# Nanobody mutations against a clostridial Stage 0 sporulation protein A homolog

The target was the Stage 0 sporulation protein A homolog from Clostridia.

Target sequence: MKDPVILVAEDSKYMRTVIGMTIKGMGYNSLFFAADGFETIEKAILLKPDIITLDITIPKINGLDVIPEILEVSPSSIIIMVTAMHNQDIIKQAIKSGASDFIHKPFQKETLENVIRSHVQKISV

Starting nanobody, numbered sequentially along the chain: EVQLQESGGGLVQAGGSLRLSCAASGSVFSINEYGWYRQAPGKQREVVAVIQDNGETKYVDSVKGRFTISRDNAKNTVYLQMNSLKPEDTAVYYCNVNIFSPLLSQEWGKGTLVTVSS

The two are predicted to dock like this:
Amino acid sequence: MKDPVILVAEDSKYMRTVIGMTIKGMGYNSLFFAADGFETIEKAILLKPDIITLDITIPKINGLDVIPEILEVSPSSIIIMVTAMHNQDIIKQAIKSGASDFIHKPFQKETLENVIRSHVQKISV
Amino acid sequence: EVQLQESGGGLVQAGGSLRLSCAASGSVFSINEYGWYRQAPGKQREVVAVIQDNGETKYVDSVKGRFTISRDNAKNTVYLQMNSLKPEDTAVYYCNVNIFSPLLSQEWGKGTLVTVSS
């Protein structure tokens, strides 16, 4: 059974822990972390992740600007934005840049689990 | 509170080898991953290699076949064996850990300089 490679790009220790523990609780063990936009791009190159959870407000490179850089180096990565923002223009911009899904903060653990599971099923054939 | 102690840097001729070490001490509970990163003068920091708690390794393409990351869990130590060194490998090398204790924290070493002369 393939263990999807998951990169969590989040600068908040609390949010990294919540997302990371949720993913481990789902039984996924190929789990990596990035705390800024530069590290996110470097790990996308290194890991070619199946799934990336990406905070829009990640430091150094804005999360919206990171999306096209990730897809340049890892075009098959599924990017799930994690945002406290409800602005439809930002959501439209992220979709136009290649984001596959969104999770709004604050979120229930089940919401994150369902979104990730949904996209993992799309990878497995 | 985890502290990282790097060693093994220095000056070496092109084609030579060095072995970097990084020992983690303190409240080492659950290390999710070790990593080696490097930063050349005037450039962005880049990841070189990572090793997961399950032993899985990944390398940046520029070092594949030349560098080997390994870990000794009994000593809480990560190593980077660097063979066939090139002048473009010249950088400050940093070790990094991602630890659950109880929040996921990322801890960095202070760096060790590797200089490869042509």
């Amino acid at each position: 059974m393939k263990d999807p490679v998951i990169l969590v790009a989040e600068d908040s220790k609390y949010m990294r822990t919540v997302i990371g523990m949720t993913i481990k609780g789902m039984g996924y063990n190929s789990l990596f972390f990035a705390a800024d936009g530069f590290e996110t791009i470097e790990k996308a190159i290194l890991l070619k992740p199946d799934i990336i959870t990406l905070d829009i407000t990640i430091p150094k490179i804005n999360g919206l600007d990171v999306i096209p850089e990730i897809l340049e180096v890892s075009p098959s990565s599924i990017i799930i934005m994690v945002t406290a923002m409800h602005n439809q223009d930002i959501i439209k911009q992220a979709i136009k840049s290649g984001a596959s899904d969104f999770i709004h903060k604050p979120f229930q653990k089940e919401t994150l689990e369902n979104v990730i599971r949904s996209h993992v099923q799309k990878i497995s054939v | 509170e985890v502290q990282l102690q790097e060693s093994g840097g220095g000056l070496v001729q092109a084609g030579g080898s060095l072995r970097l070490s990084c020992a983690a001490s303190g409240s080492v509970f659950s290390i999710n991953e070790y990593g080696w990163y490097r930063q050349a003068p005037g450039k962005q920091r880049e990841v070189v290699a990572v090793i997961q708690d399950n032993g899985e390794t990944k390398y940046v393409d520029s070092v594949k076949g030349r560098f080997t990351i390994s870990r000794d869990n009994a000593k809480n130590t990560v190593y980077l064996q660097m063979n066939s060194l090139k002048p473009e490998d010249t950088a400050v090398y940093y070790c990094n850990v991602n630890i659950f204790s109880p929040l996921l924290s990322q801890e960095w070493g202070k760096g060790t300089l590797v200089t490869v002369s042509s």

All structures and binding outcomes here were predicted by modelling, and none was measured.

## Trial 1: valine in place of Glu56, phenylalanine in place of Asn98

The binder's Glu56, in CDR2, only grazed target Ser30, while Asn98, in CDR3, brushed target Phe33 and Lys43. The double mutant far outperformed the starting nanobody in silico and became the working design. Phe98 lay against target Arg16, Phe33, Ala34 and Ala35, and the binder's Glu33 gained a hydrogen bond to the backbone of target Phe33. Val56 made no lasting contact, so the ring's new packing was the likelier cause, although neither mutation was tried alone.

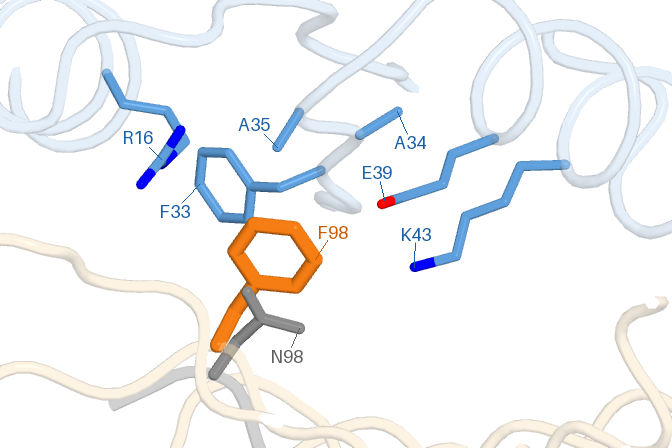
Phenylalanine in place of Asn98 near target Arg16, Phe33, Ala34 and Ala35, with the old side chain gray, the new one orange and target residues blue. In every panel, a dashed line is a polar contact in that particular model; the text follows the consensus of the predictions, so the two can differ.

## Trial 2: valine in place of Glu33

In CDR1, Glu33 touched target Phe32, hydrogen-bonded to the Phe33 backbone and formed a salt bridge with Lys43. Valine was predicted to impair binding severely and was discarded. It rested against both target phenylalanines but made neither polar interaction. New hydrogen bonds from binder Tyr37 to target Glu39 and Lys43 apparently could not replace the carboxylate.

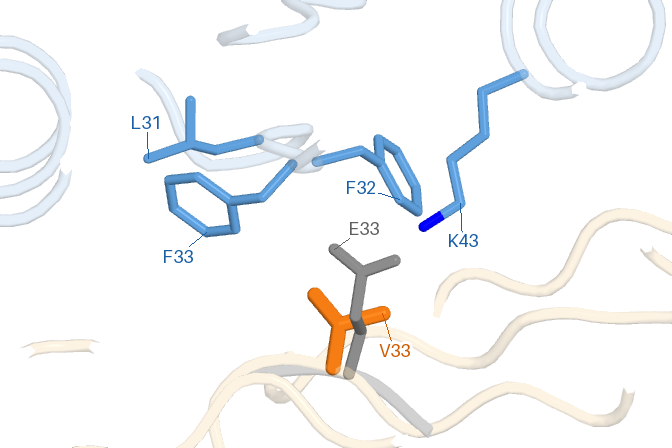
Valine in place of Glu33, beside target Phe32, Phe33 and Lys43.

## Trial 3: serine in place of Asn32, tryptophan in place of Tyr34

Both mutations lay in CDR1. Asn32 hydrogen-bonded to target Lys24 and the Leu31 backbone and touched Phe33, whereas Tyr34 had no stable contact. This pair outperformed the working design in silico and was carried forward. Ser32 merely skimmed target Phe33, and Trp34 made no consistent contact, so the contacts did not explain the gain.

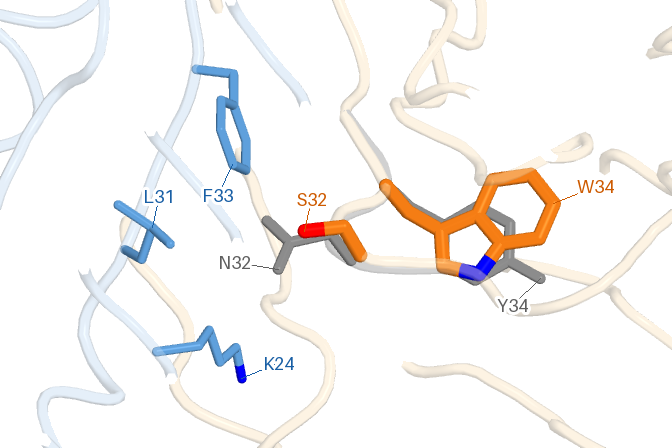
Serine in place of Asn32 and tryptophan in place of Tyr34, with target Lys24, Leu31 and Phe33.

## Trial 4: phenylalanine in place of Leu104

Leu104, in CDR3, nestled against target Arg16, Thr17 and Phe33, and its backbone hydrogen-bonded to the first two. With phenylalanine, predicted binding fell sharply, and leucine stayed. The ring kept those contacts and reached target Gly20 and Met21, but binder Phe100 lost Met21 and Phe98 lost Ala35. The extra bulk probably displaced its neighbours.

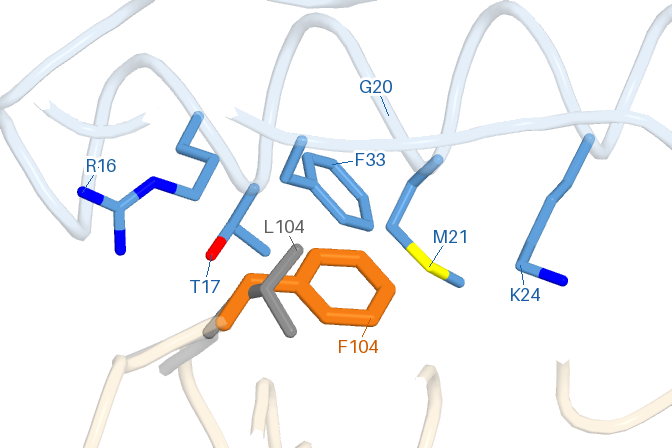
Phenylalanine in place of Leu104, among target Arg16, Thr17, Gly20, Met21 and Phe33.

## Trial 5: isoleucine in place of Glu33, tryptophan in place of Leu103

Glu33 held the salt bridge to target Lys43, and Leu103, in CDR3, lay along the helical target residues Lys13, Tyr14 and Thr17. The variant underperformed badly in silico and was dropped. Ile33 touched only target Phe33. Trp103 retained leucine's partners, but binder Phe100 and Ser105 lost their packing. Removing the carboxylate could have sufficed, as in trial 2, leaving tryptophan's share uncertain.

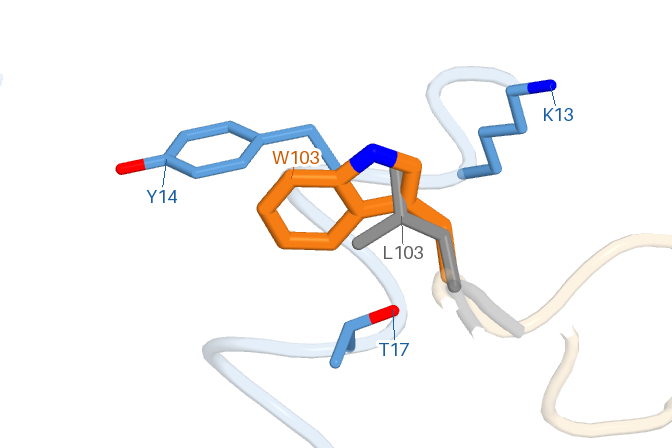
Tryptophan in place of Leu103, against target Lys13, Tyr14 and Thr17.

## Trial 6: isoleucine in place of Leu104

This mutation moved the branch point of the side chain that met target Arg16, Thr17 and Phe33. Predicted binding was essentially unchanged, and the working design kept leucine. Isoleucine reproduced both the packing and the backbone hydrogen bonds, suggesting that the site accepted either aliphatic shape at this size.

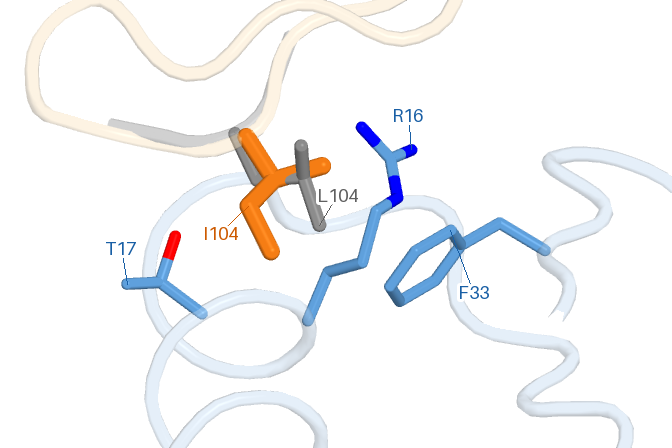
Isoleucine in place of Leu104, with target Arg16, Thr17 and Phe33.

## Trial 7: phenylalanine in place of Gln52, glutamine in place of Phe98

Gln52, in CDR2, hydrogen-bonded to the backbone of target Asn29 and Leu31 and touched Phe32. Phe98 covered target Arg16 and the strand at Phe33 and Ala34. Together the mutations were predicted to impair binding greatly, and neither was kept. No reliable pose emerged, so new contacts could not be assigned. Losing the amide at 52, the ring at 98, or both could have been responsible.

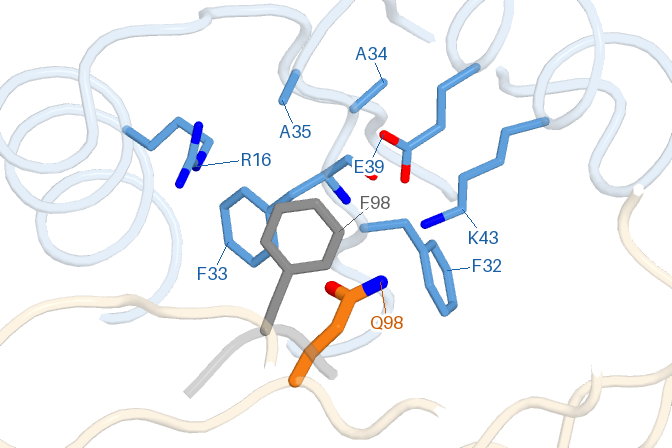
Glutamine in place of Phe98, shown with target Arg16, Phe33, Ala34 and Ala35.

## Trial 8: leucine in place of Asn54, glycine in place of Leu104

Asn54, in CDR2, hydrogen-bonded to the backbone of target Asn29, while Leu104 tied CDR3 to target Arg16, Thr17 and Phe33. In silico, the pair fell far short of the working design and was set aside. Leu54 touched Asn29 without that bond, and Gly104 only brushed target Lys13. Binder Leu103 also lost target Lys13 and Tyr14. Flexible glycine, lacking a side chain, plausibly loosened CDR3, though its effect was not isolated.

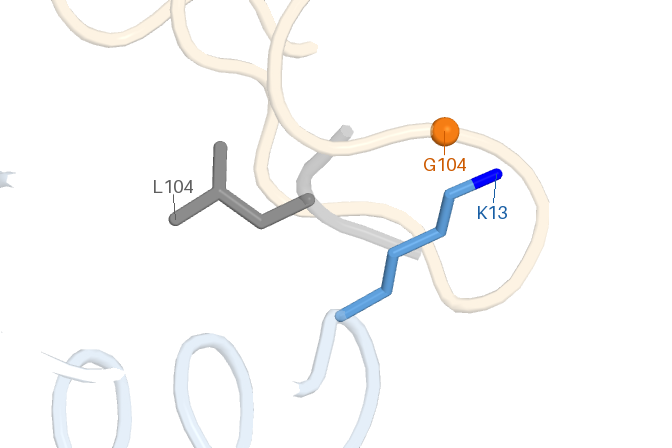
Glycine in place of Leu104 near target Lys13, with the old binder laid onto the new pose.

## Trial 9: isoleucine in place of Leu104, valine in place of Ser105

Leu104 sat against target Arg16, Thr17 and Phe33, and neighbouring Ser105 touched target Lys13. The variant performed on a par with the working design in silico and was not adopted. Ile104 again preserved leucine's contacts, while Val105 only grazed target Lys13 and Arg16. Since isoleucine alone had been neutral, position 105 seemed to tolerate either small residue.

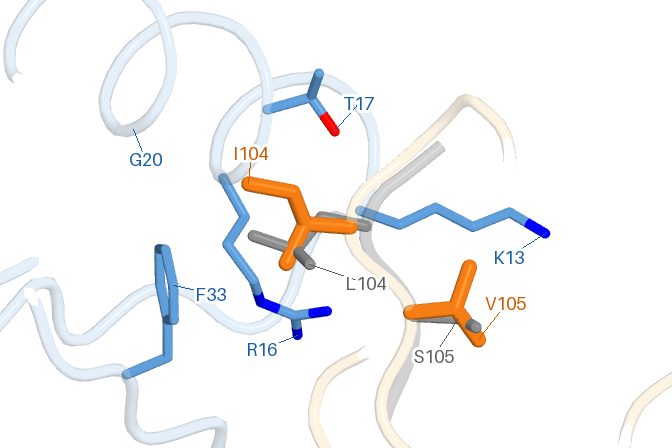
Isoleucine in place of Leu104 and valine in place of Ser105, near target Lys13, Arg16, Thr17 and Phe33.

## Trial 10: asparagine in place of Gln52

This mutation shortened by one methylene the side chain that bonded to the backbone of target Asn29 and Leu31 and touched Phe32. It was predicted to improve binding markedly, and Asn52 entered the working design. The direct contacts persisted, but others shifted. Binder Val47 and Val50 now reached target Lys43, Arg45 formed a salt bridge with target Glu42, and binder Glu46 no longer sat near that like charge. The shorter amide may have let the framework settle more favorably against this helix.

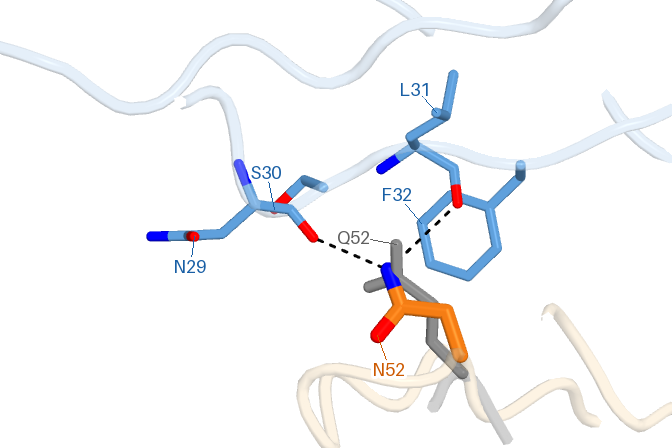
Asparagine in place of Gln52, beside target Asn29, Leu31 and Phe32.

## Trial 11: tyrosine in place of Glu33, alanine in place of Val56

Glu33 engaged target Phe32, the Phe33 backbone and Lys43, and Val56 by now rested on target Asn29 and Phe32. A large predicted loss of binding followed, so both mutations were rejected. Tyr33 hydrogen-bonded to Lys43 but supplied neither the charge nor the backbone bond, and Ala56 scarcely reached Phe32. Binder Val47 and Val50 also lost target Lys43. A neutral hydrogen bond seemed a poor substitute for the salt bridge, although the reduced packing at 56 may have contributed.

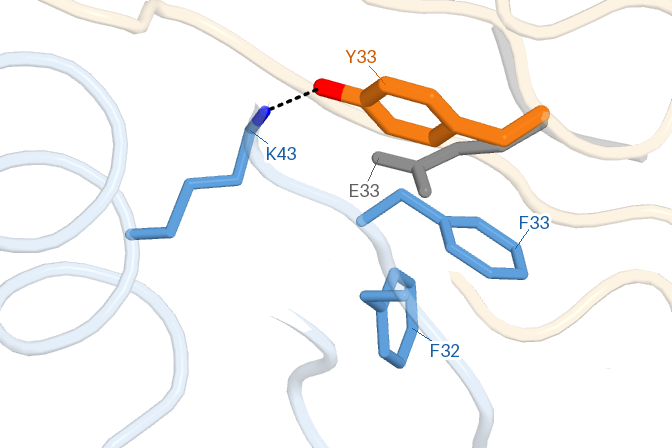
Tyrosine in place of Glu33, with target Phe32, Phe33 and Lys43.

## Trial 12: arginine in place of Asn52, valine in place of Leu103

Asn52 bonded to the backbone of target Asn29 and Leu31, and Leu103 spanned target Lys13, Tyr14 and Thr17. This combination greatly underperformed in silico, and the working design stood. Arg52 kept the backbone bonds but brought positive charge close to target Lys24, and the framework contacts gained in trial 10 disappeared. Val103 no longer reached Thr17. Repulsion, excess length and lost packing were all plausible causes.

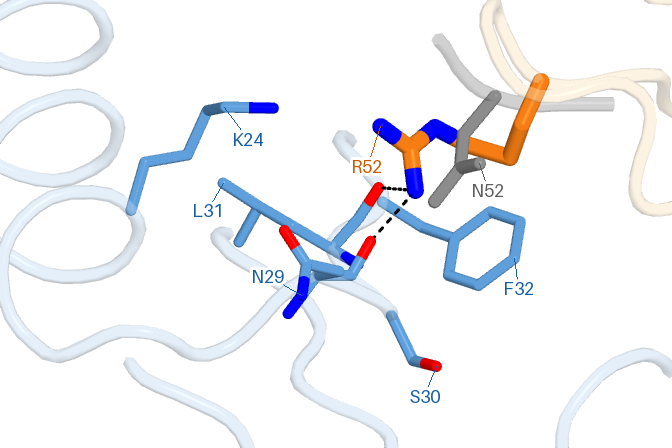
Arginine in place of Asn52, near target Lys24, Asn29, Leu31 and Phe32.

## Trial 13: tyrosine in place of Phe98

Tyrosine added a hydroxyl to the ring lying on target Arg16, Phe33, Ala34 and Ala35. Predicted binding stayed about level, and phenylalanine was retained. Tyr98 preserved the packing and added hydrogen bonds to target Glu39 and the Ala35 backbone. These may only have repaid the cost of stripping water from the polar groups.

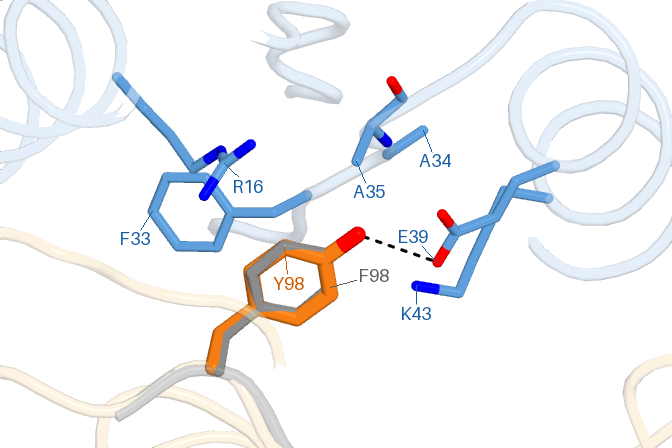
Tyrosine in place of Phe98, among target Arg16, Phe33, Ala34, Ala35 and Glu39.

## Trial 14: leucine in place of Glu33, lysine in place of Asp53

Both original residues formed salt bridges, Glu33 with target Lys43 and Asp53, in CDR2, with target Lys24. Replacing them was predicted to impair binding heavily, and neither mutation was carried forward. Leu33 made only packing contacts with target Phe32 and Phe33, while Lys53 set a like charge against Lys24. The bridge from binder Arg45 to target Glu42 also broke. Lost charge complementarity was the probable cause, though the reversal at 53 was never tried alone.

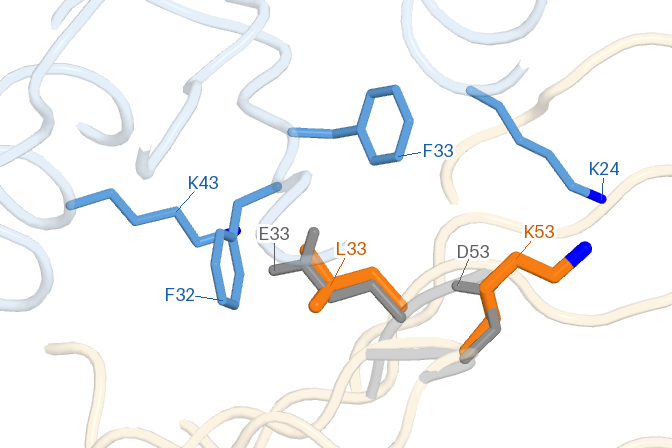
Leucine in place of Glu33 and lysine in place of Asp53, with target Lys24, Phe32, Phe33 and Lys43.

## Trial 15: tryptophan in place of Lys58, arginine in place of Phe98

Lys58, in CDR2, lay against target Phe32, Leu46 and Leu47, and Phe98 occupied the patch between target Arg16 and Ala35. The variant ranked far below the working design in silico and was abandoned. Modelling gave no trustworthy pose. Arginine might have been repelled by target Arg16, or tryptophan might have been too bulky, but these possibilities could not be separated.

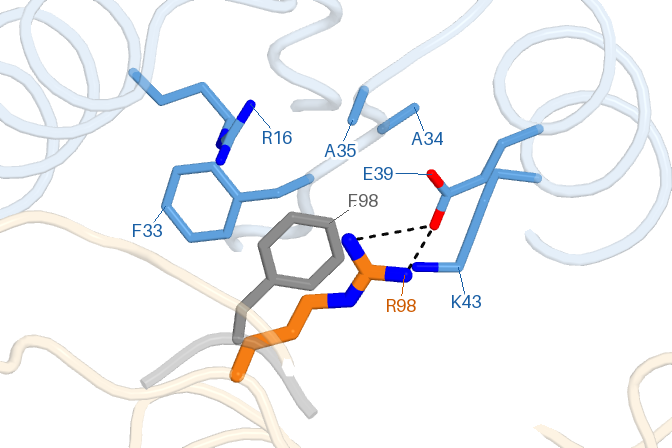
Arginine in place of Phe98, shown with target Arg16, Phe33, Ala34 and Ala35.

## The final design and what the target favored

The best design was that of trial 10, which carried Ser32, Trp34, Asn52, Val56 and Phe98. It far outperformed the starting nanobody in silico, and its interface was predicted with confidence.

Final sequence: EVQLQESGGGLVQAGGSLRLSCAASGSVFSISEWGWYRQAPGKQREVVAVINDNGVTKYVDSVKGRFTISRDNAKNTVYLQMNSLKPEDTAVYYCNVFIFSPLLSQEWGKGTLVTVSS

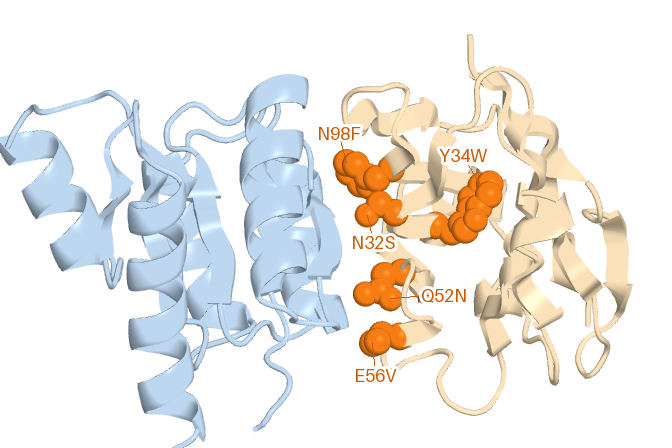
The whole final complex, with the target pale blue, the binder pale orange and side chains that differ from the start as orange spheres.

The predictions favored acidic binder residues facing the target's lysines: glutamate at 33 for Lys43 and, less certainly, aspartate at 53 for Lys24. At binder position 52, asparagine suited the backbone of target Asn29 and Leu31 better than glutamine. Around it, binder Val47, Val50, Val56 and Lys58 together covered target Phe32 and the nearby helix, where Arg45 paired with target Glu42.

In CDR3, the predictions favored phenylalanine or tyrosine at 98, over target Phe33 and Ala34, and leucine or isoleucine at 104, against target Arg16 and Thr17. Leu103 completed this contact along the helix.

They argued against neutral replacements for binder Glu33 and against phenylalanine at 104. On the weaker evidence of paired mutations, they also disfavored glycine at 104, glutamine or arginine at 98, and positive charge near target Lys24. Additional contacts did not in themselves improve predicted binding, and side-chain size and charge appeared to matter more.